Biochemist: The target is the Spore coat protein U/FanG domain-containing protein from Acinetobacter: MKLRIATLFGVVMLSVALSHADSIANTFNVSITVKESCDIRTLTATDIDFGTVTQAAQNAYNSGQLNVACTSGTSYAIALQSSRKMVNIADPTVQVPYTLFQDSNYSKVWGSDSGTGLSQIGTGETQMIKIWGKVDAQDTAVPAGQYLDTVTAIVTY

The starting minibinder is: MPGLKGIIILIPGFGGRYLSMEPPGSAPSEEEREETRRELEEALREYRRRTLEENPLLEKYAEYKVEEIREDVLRFLDEVYRENQ

Here is the predicted structure of the unmutated complex.
């Protein structure tokens, strides 16, 4: 029977010397929660001015823009609220109807009802959203004057 | 969906006025509805004030639009609250 096993001590000591088991450290969290939001101070809009027109000559077209900034990946929708009638500033019973569109081909109406507006995804940066307007020539057969509409923009997210 | 996180209303005019609100998780209380109405009326007074500062000839127009904007905003909010029940 043999007893010559003591030579293995050097191997055990070498294993202990290579250990970084004492590298386990206490930790603490550093955290932040970023809320999905749209920046109220960057919500701006330009006017749409169809200019001066002569009655029933041609359709009038122009565009404006809405600037919106929402956090990246945030779904949002833009409703444009108005009766879509420019009214004579001296007599609101005299009106010129107009249409707003979501696209440059004037094919997708920007409705005034809930759920008929534009949907977008936030990028974290300001997005320029174009608004295309049209006045039909036959709808300009009204008294001379200035016609105006005020459109309320509502962003839901 | 249940993900509605906020509502921002831009009432135009020179400088614009913003209403920003977080929708409740359920139907708003009577107190919350009344606060929203107060904020809307303040925004409409400011819209009228700025519109008339820019052009006093817009008085009839501004009175007409104040009534329309009030009605449209309140109707929109009622629809949003119904859909998020």
């Amino acid at each position: 029977m043999k007893l010559r096993i003591a030579t293995l001590f050097g191997v055990v000591m070498l294993s202990v010397a290579l250990s970084h088991a004492d590298s386990i450290a206490n930790t603490f969290n550093v955290s932040i929660t970023v809320k999905e939001s749209c920046d109220i101070r960057t919500l701006t809009a330009t006017d749409i001015d169809f200019g001066t027109v002569t009655q029933a000559a041609q359709n009038a077209y122009n565009s404006g823009q809405l600037n919106v900034a929402c956090t990246s990946g945030t779904s949002y929708a833009i409703a444009l609220q108005s009766s879509r009638k420019m009214v004579n500033i001296a007599d609101p019973t005299v009106q010129v109807p107009y249409t707003l569109f979501q696209d440059s081909n004037y094919s997708k109406v920007w409705g005034s009802d809930s759920g008929t507006g534009l949907s977008q995804i936030g990028t974290g940066e300001t997005q320029m959203i174009k608004i295309w307007g049209k006045v039909d020539a036959q709808d300009t057969a009204v008294p001379a004057g200035q016609y105006l509409d005020t459109v309320t923009a509502i962003v839901t997210y | 969906m249940p993900g509605l996180k906020g509502i921002i209303i831009l009432i135009p005019g020179f400088g614009g006025r913003y209403l920003s609100m977080e929708p409740p998780g359920s139907a708003p209380s009577e107190e919350e509805r009344e606060e929203t109405r107060r904020e809307l009326e303040e925004a409409l007074r400011e819209y009228r004030r700025r519109t008339l500062e820019e052009n006093p000839l817009l008085e009839k127009y501004a009175e007409y639009k104040v009534e329309e904007i009030r009605e449209d905003v309140l109707r929109f909010l009622d629809e949003v609250y119904r859909e998020n029940q």

Structural biologist: Every structure and effect on binding here is a model's prediction, not a measurement.

Biochemist: Where does a candidate with binder substitutions G6->N, L10->Y and Y61->G stand against the starting baseline?

Structural biologist: Behind it, as predicted. Glycine at helical position 61 loses contact with target V87, I89, L148, D149 and T150, and may loosen the helix. On the binder's first strand, Y10 trades target L43 and T44 for A45 and A153, while N6 keeps its backbone bond to target Y157.

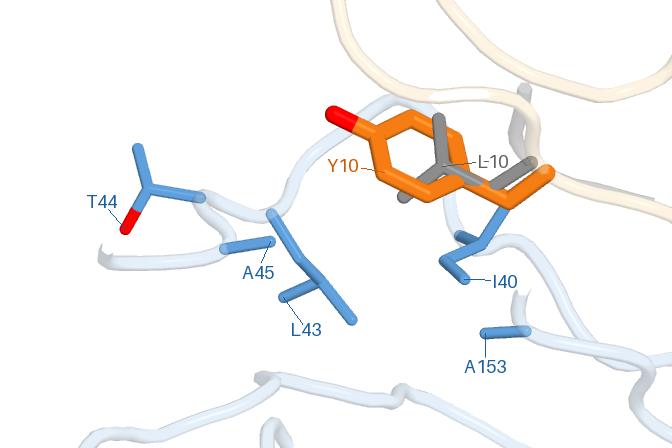
Binder L10->Y near target L43, T44 and A45, with the old side chain gray, the new orange and target residues blue. In every panel, a dashed line is a polar contact in that particular model; a bond that most other predictions lack is treated as absent in the text.

Biochemist: Should I prioritize K5->L, Y64->V and F76->S?

Structural biologist: No, predicted binding falls. L5 cannot keep the salt bridge to target E36, and V64 no longer reaches target V87. S76 hydrogen-bonds to target Q81, probably poor compensation for a ring that covered target A79, S114, I154 and T156.

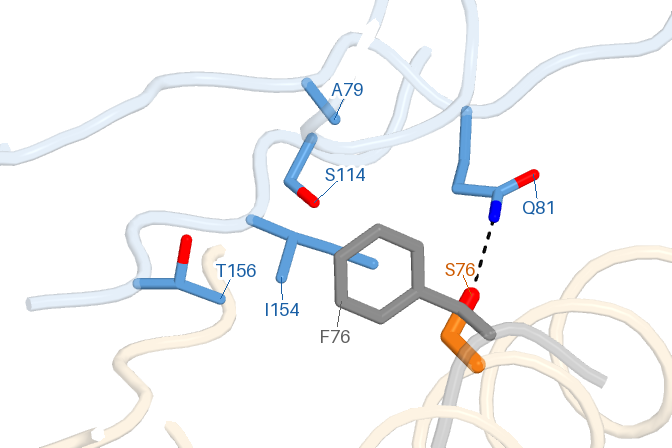
Binder F76->S near target Q81, I154 and T156.

Biochemist: Do I11->N, P12->T, K65->N and E68->N strengthen binding?

Structural biologist: No, modelled binding weakens. N11 and T12 add hydrogen bonds to target T152 and V151, but proline's snug fit goes. On the second helix, N65 loses the salt bridge to target D149, and N68 the bonds to target S83.

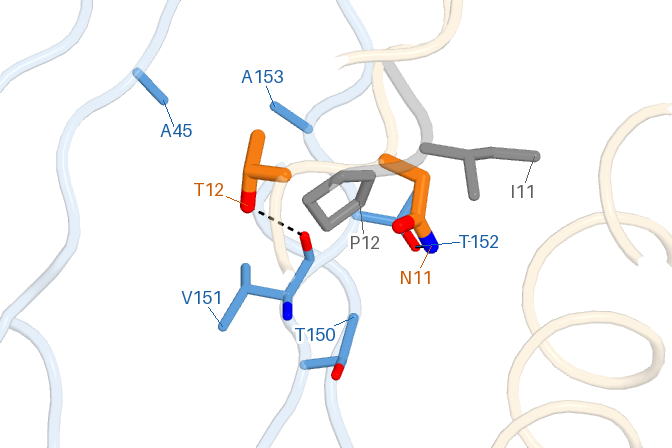
Binder P12->T and I11->N near target V151 and T152.

Biochemist: Do L4->P, F14->R and E39->R undermine the baseline?

Structural biologist: No, they improve predicted binding and are carried forward. The contacts hardly explain it: loop residue P4 only grazes target T156 and Y157, where leucine sat firmly, and neither arginine engages the target. Binder L58 does gain target L148.

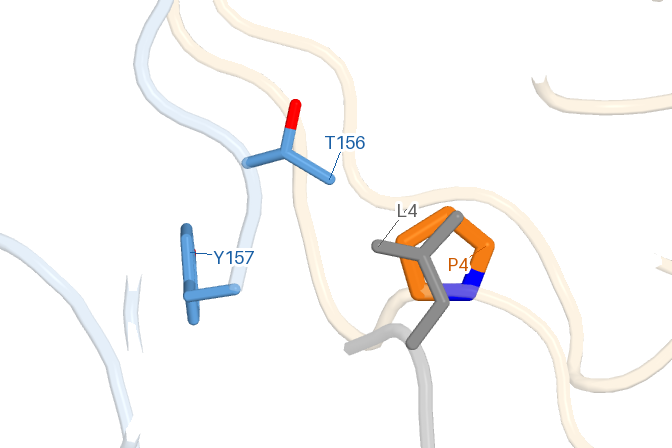
Binder L4->P near target T156 and Y157.

Biochemist: Where do I8->V, Y61->V and E68->H stand?

Structural biologist: Behind the new baseline in predicted binding. The shorter V8 loses target C38 and Y157, suggesting an underfilled hydrophobic site. V61 keeps only target V87 and I89, and H68 lets go of target S83.

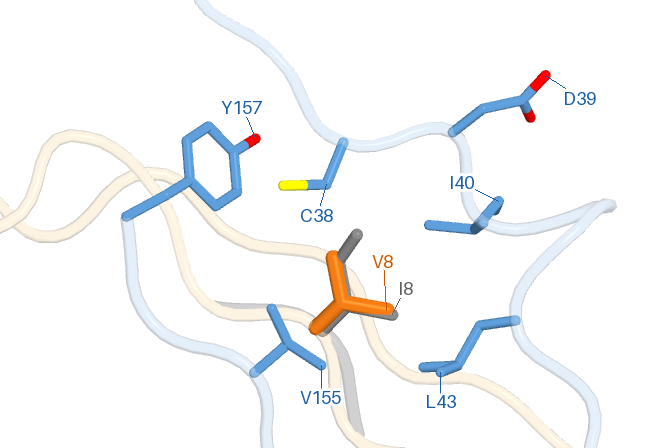
Binder I8->V near target C38, I40, L43 and Y157.

Biochemist: Is G13->A with E35->R and V80->L worth making?

Structural biologist: Yes, predicted binding rises, and this becomes the baseline. The longer L80, on the second helix, just brushes target S114 and T156, and binder Y18 moves from target I40 to T44. A13 and R35 make no lasting contact, so the cause is unclear.

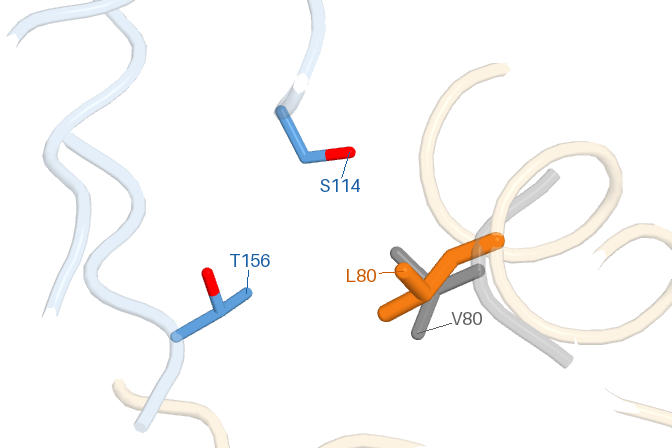
Binder V80->L near target S114 and T156.

Biochemist: Do I8->A, I11->L, Y61->F and Y64->E tighten binding?

Structural biologist: No, it is predicted to be far weaker. A8 loses target C38 and Y157. F61 lacks the hydroxyl for bonding to target T150, and E64 gives up target V87 and Q95. L11 sits closer against target T152, apparently too little to offset the rest.

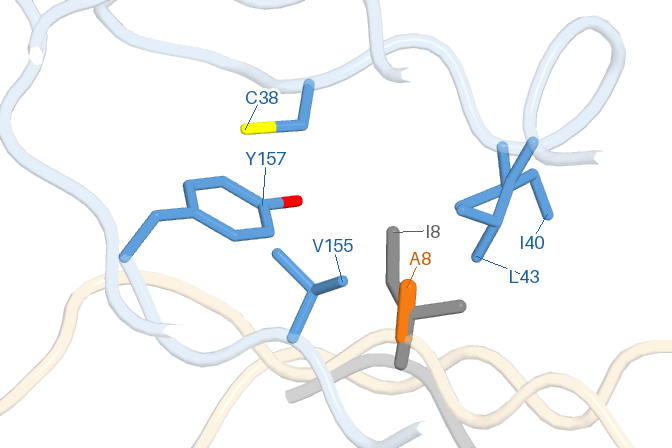
Binder I8->A near target C38, I40 and Y157.

Biochemist: Do I9->W, K60->G, I69->V and D72->N undercut the baseline?

Structural biologist: Yes, severely, in the model. W9 still meets target I154, though its bulk may fit poorly. Along the second helix, G60 loses target P92, V69 loses a light touch on target T150, and N72 eases away from target Q81.

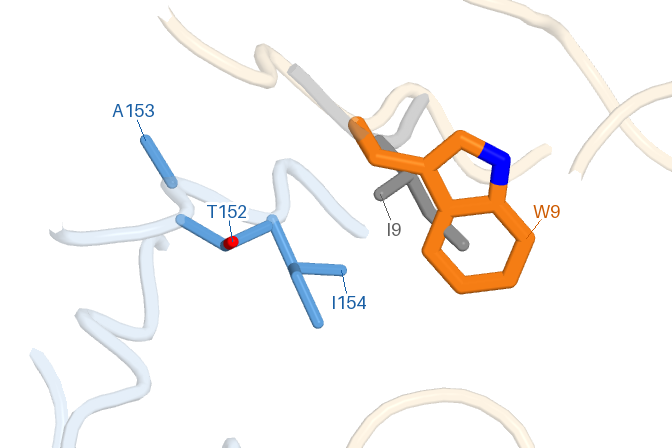
Binder I9->W near target I154.

Biochemist: How does the candidate with K5->S, L10->M and E83->I compare?

Structural biologist: Level with the baseline, by prediction, so it is not adopted. S5 and M10 keep their backbone bonds to target Y157 and A153, and such strand pairing can accommodate different side chains. Position 83 loses only a faint contact with target S114.

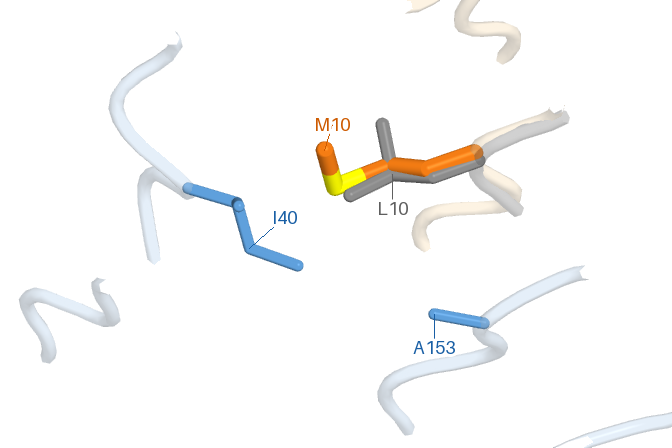
Binder L10->M near target I40 and A153.

Biochemist: Should Y61->L, Y64->V and L80->I get priority?

Structural biologist: There is no particular reason; computed binding is about the same. L61 retains target V87 and L148, V64 retains target P92, and I80 still skims target S114. The tyrosines' hydrogen bonds to target T150 and Q95 vanish, so they seem dispensable here.

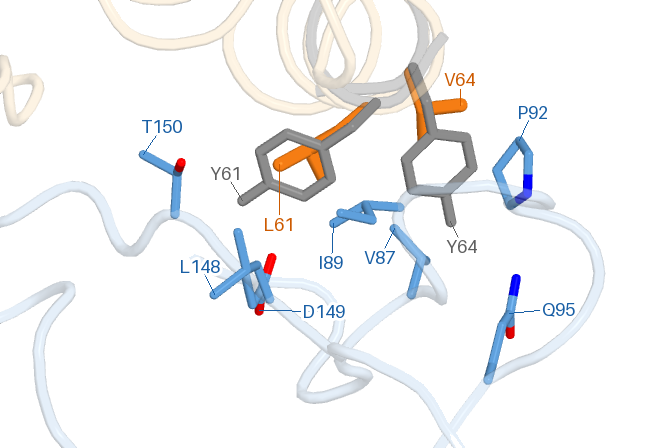
Binder Y61->L and Y64->V near target V87, P92 and L148.

Biochemist: Is binding stronger with P12->A, L57->P, K60->N and K65->G?

Structural biologist: No, predicted binding drops sharply, and the binder shifts position. A12 scarcely reaches target T150 and V151, and G65 loses target D149 and T150, though N60 keeps target P92. Proline and glycine could also destabilize the second helix.

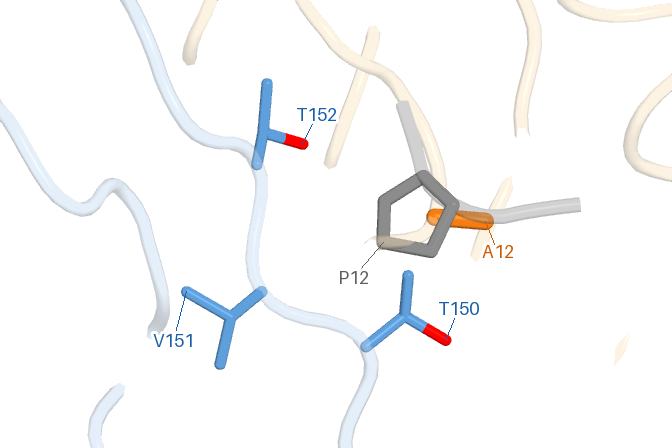
Binder P12->A near target T150 and V151.

Biochemist: Do G3->P, A27->S and E83->K compromise anything?

Structural biologist: No, modelled binding keeps pace, and the baseline stays. Loop positions 3 and 27 have no stable target contact, and K83 sheds just a glancing one with target S114, as suits peripheral sites.

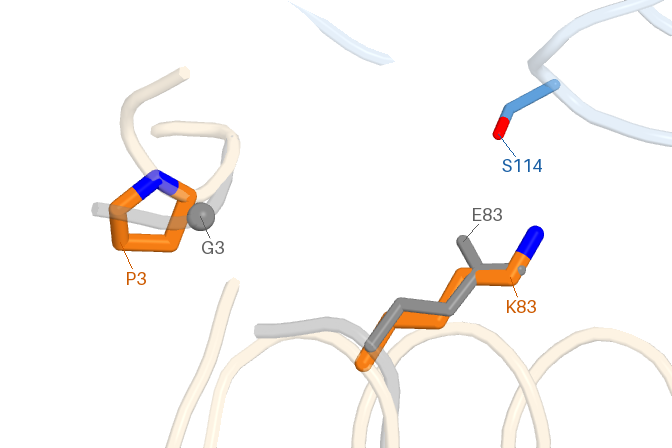
Binder E83->K and G3->P, shown with target S114.

Biochemist: Where do I9->N, Y64->V and E68->H land?

Structural biologist: Far behind in predicted binding. N9 puts a polar amide against hydrophobic target I154, H68 loses target S83, and V64 loses its target contacts. Valine at 64 was tolerated in another combination, which casts suspicion on the other two.

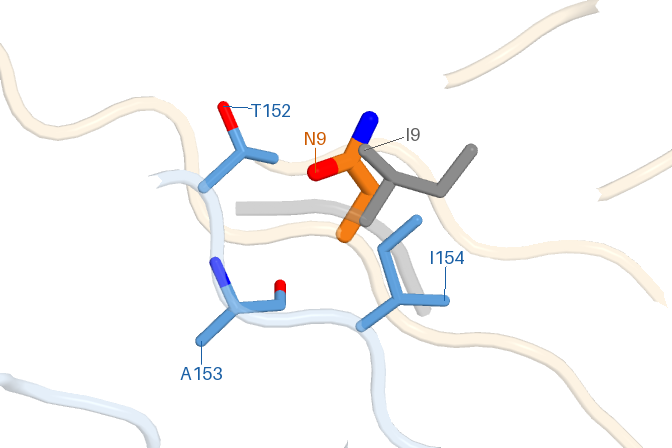
Binder I9->N near target I154.

Biochemist: Would you prioritize I8->Y, L57->V and F76->L?

Structural biologist: No, expected binding falls. Y8 keeps isoleucine's partners and adds a hydrogen bond to the backbone of target C38, while V57 still grazes target I89. The clearest loss is at 76, where leucine holds only target I154 of the ring's broad patch.

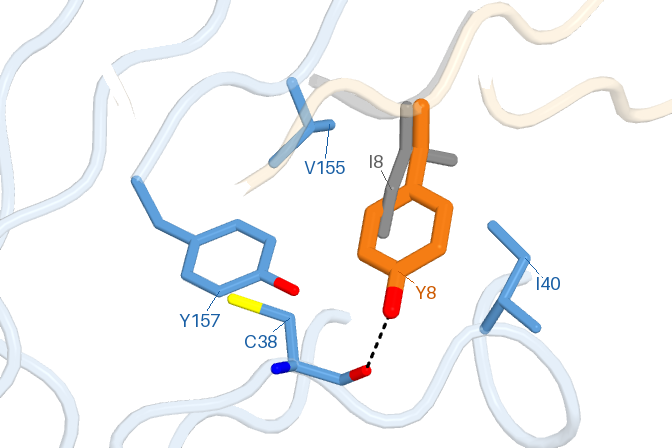
Binder I8->Y near target C38, I40 and Y157.

Biochemist: Do S20->T, E34->R, T51->N and L52->I strengthen binding?

Structural biologist: Yes, predicted binding improves, making this the baseline. T20, on the second strand, now rests against target I40, plausibly through its added methyl, and binder E22 joins it. The other three lie on the first helix without steady target contacts, though indirect effects are possible.

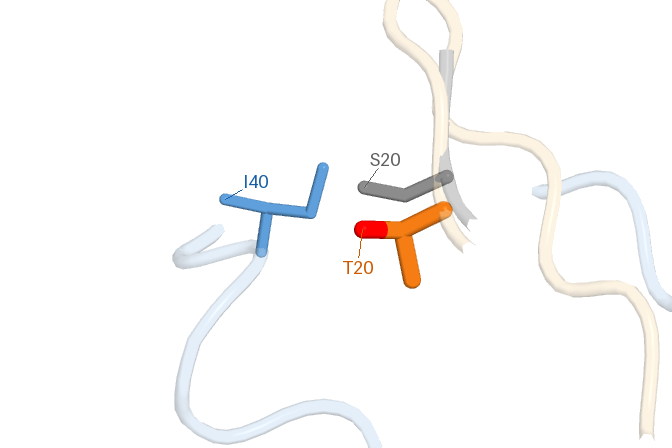
Binder S20->T beside target I40.

Biochemist: Do I8->A, P12->W and L58->D undermine that?

Structural biologist: Yes, heavily, according to the prediction. A8 keeps its backbone bond to target V155 but loses target C38, I40, L43 and Y157. W12 leaves target T150 and V151 for T44 and A45, and charged D58 largely abandons hydrophobic target I89.

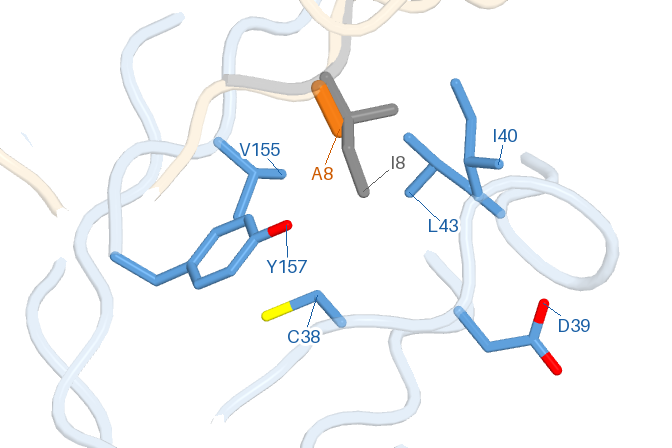
Binder I8->A near target C38, I40, L43 and Y157.

Biochemist: Where does L10->Y with E22->R and R33->L stand?

Structural biologist: Far behind in modelled binding. R22 loses target I40, and binder Y18 loses target T44. Y10 keeps target L43 and A153, and L33 lies outside the interface, so the contacts do not fully explain so large a drop.

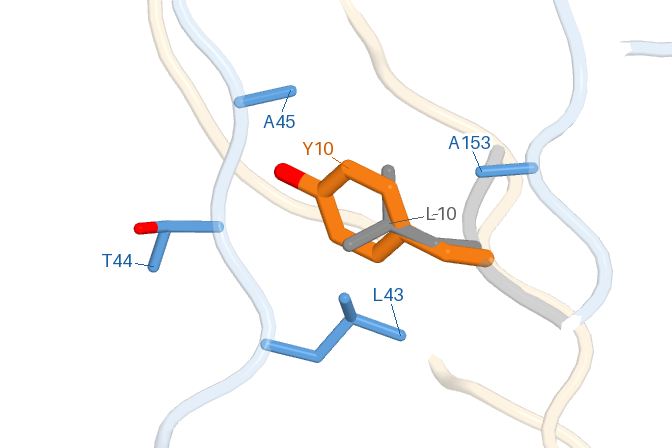
Binder L10->Y near target L43 and A153.

Biochemist: Which design is best overall?

Structural biologist: The one carrying L4->P, G13->A, F14->R, S20->T, E34->R, E35->R, E39->R, T51->N, L52->I and V80->L. It is predicted to bind far better than the start, with a confidently modelled interface: MPGPKGIIILIPARGGRYLTMEPPGSAPSEEERRRTRRRLEEALREYRRRNIEENPLLEKYAEYKVEEIREDVLRFLDELYRENQ

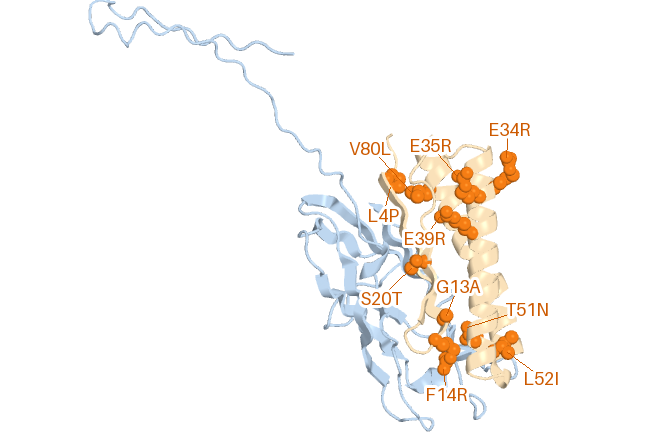
The final complex, with the target pale blue, the binder pale orange and changed side chains as orange spheres.

Biochemist: What does this target want from a binder?

Structural biologist: The predictions favor a strand pairing with target A153, V155 and Y157 through binder positions 5, 6, 8 and 10. They favor isoleucine at 8 for the site around target C38, I40 and L43, isoleucine at 9 against target I154, leucine or methionine at 10, and proline at 12 against target T150 and V151. On the neighboring strand, threonine at 20 suits target I40.

Along the second helix, they favor hydrophobic side chains at 58, 61 and 64, not necessarily aromatic, facing target V87, I89 and P92. Binder K65 pairs with target D149, binder E68 bonds to target S83, and binder F76 spreads over target I154 and T156.

Substitutions always came in groups, so individual credit is uncertain. Still, the predictions argue against shrinking 8 or 76, bulky or polar replacements at 9, tyrosine at 10, replacing P12, K65 or E68, and glycine or proline within that helix. The predicted gains all came with this core intact and changes at or beyond its edges.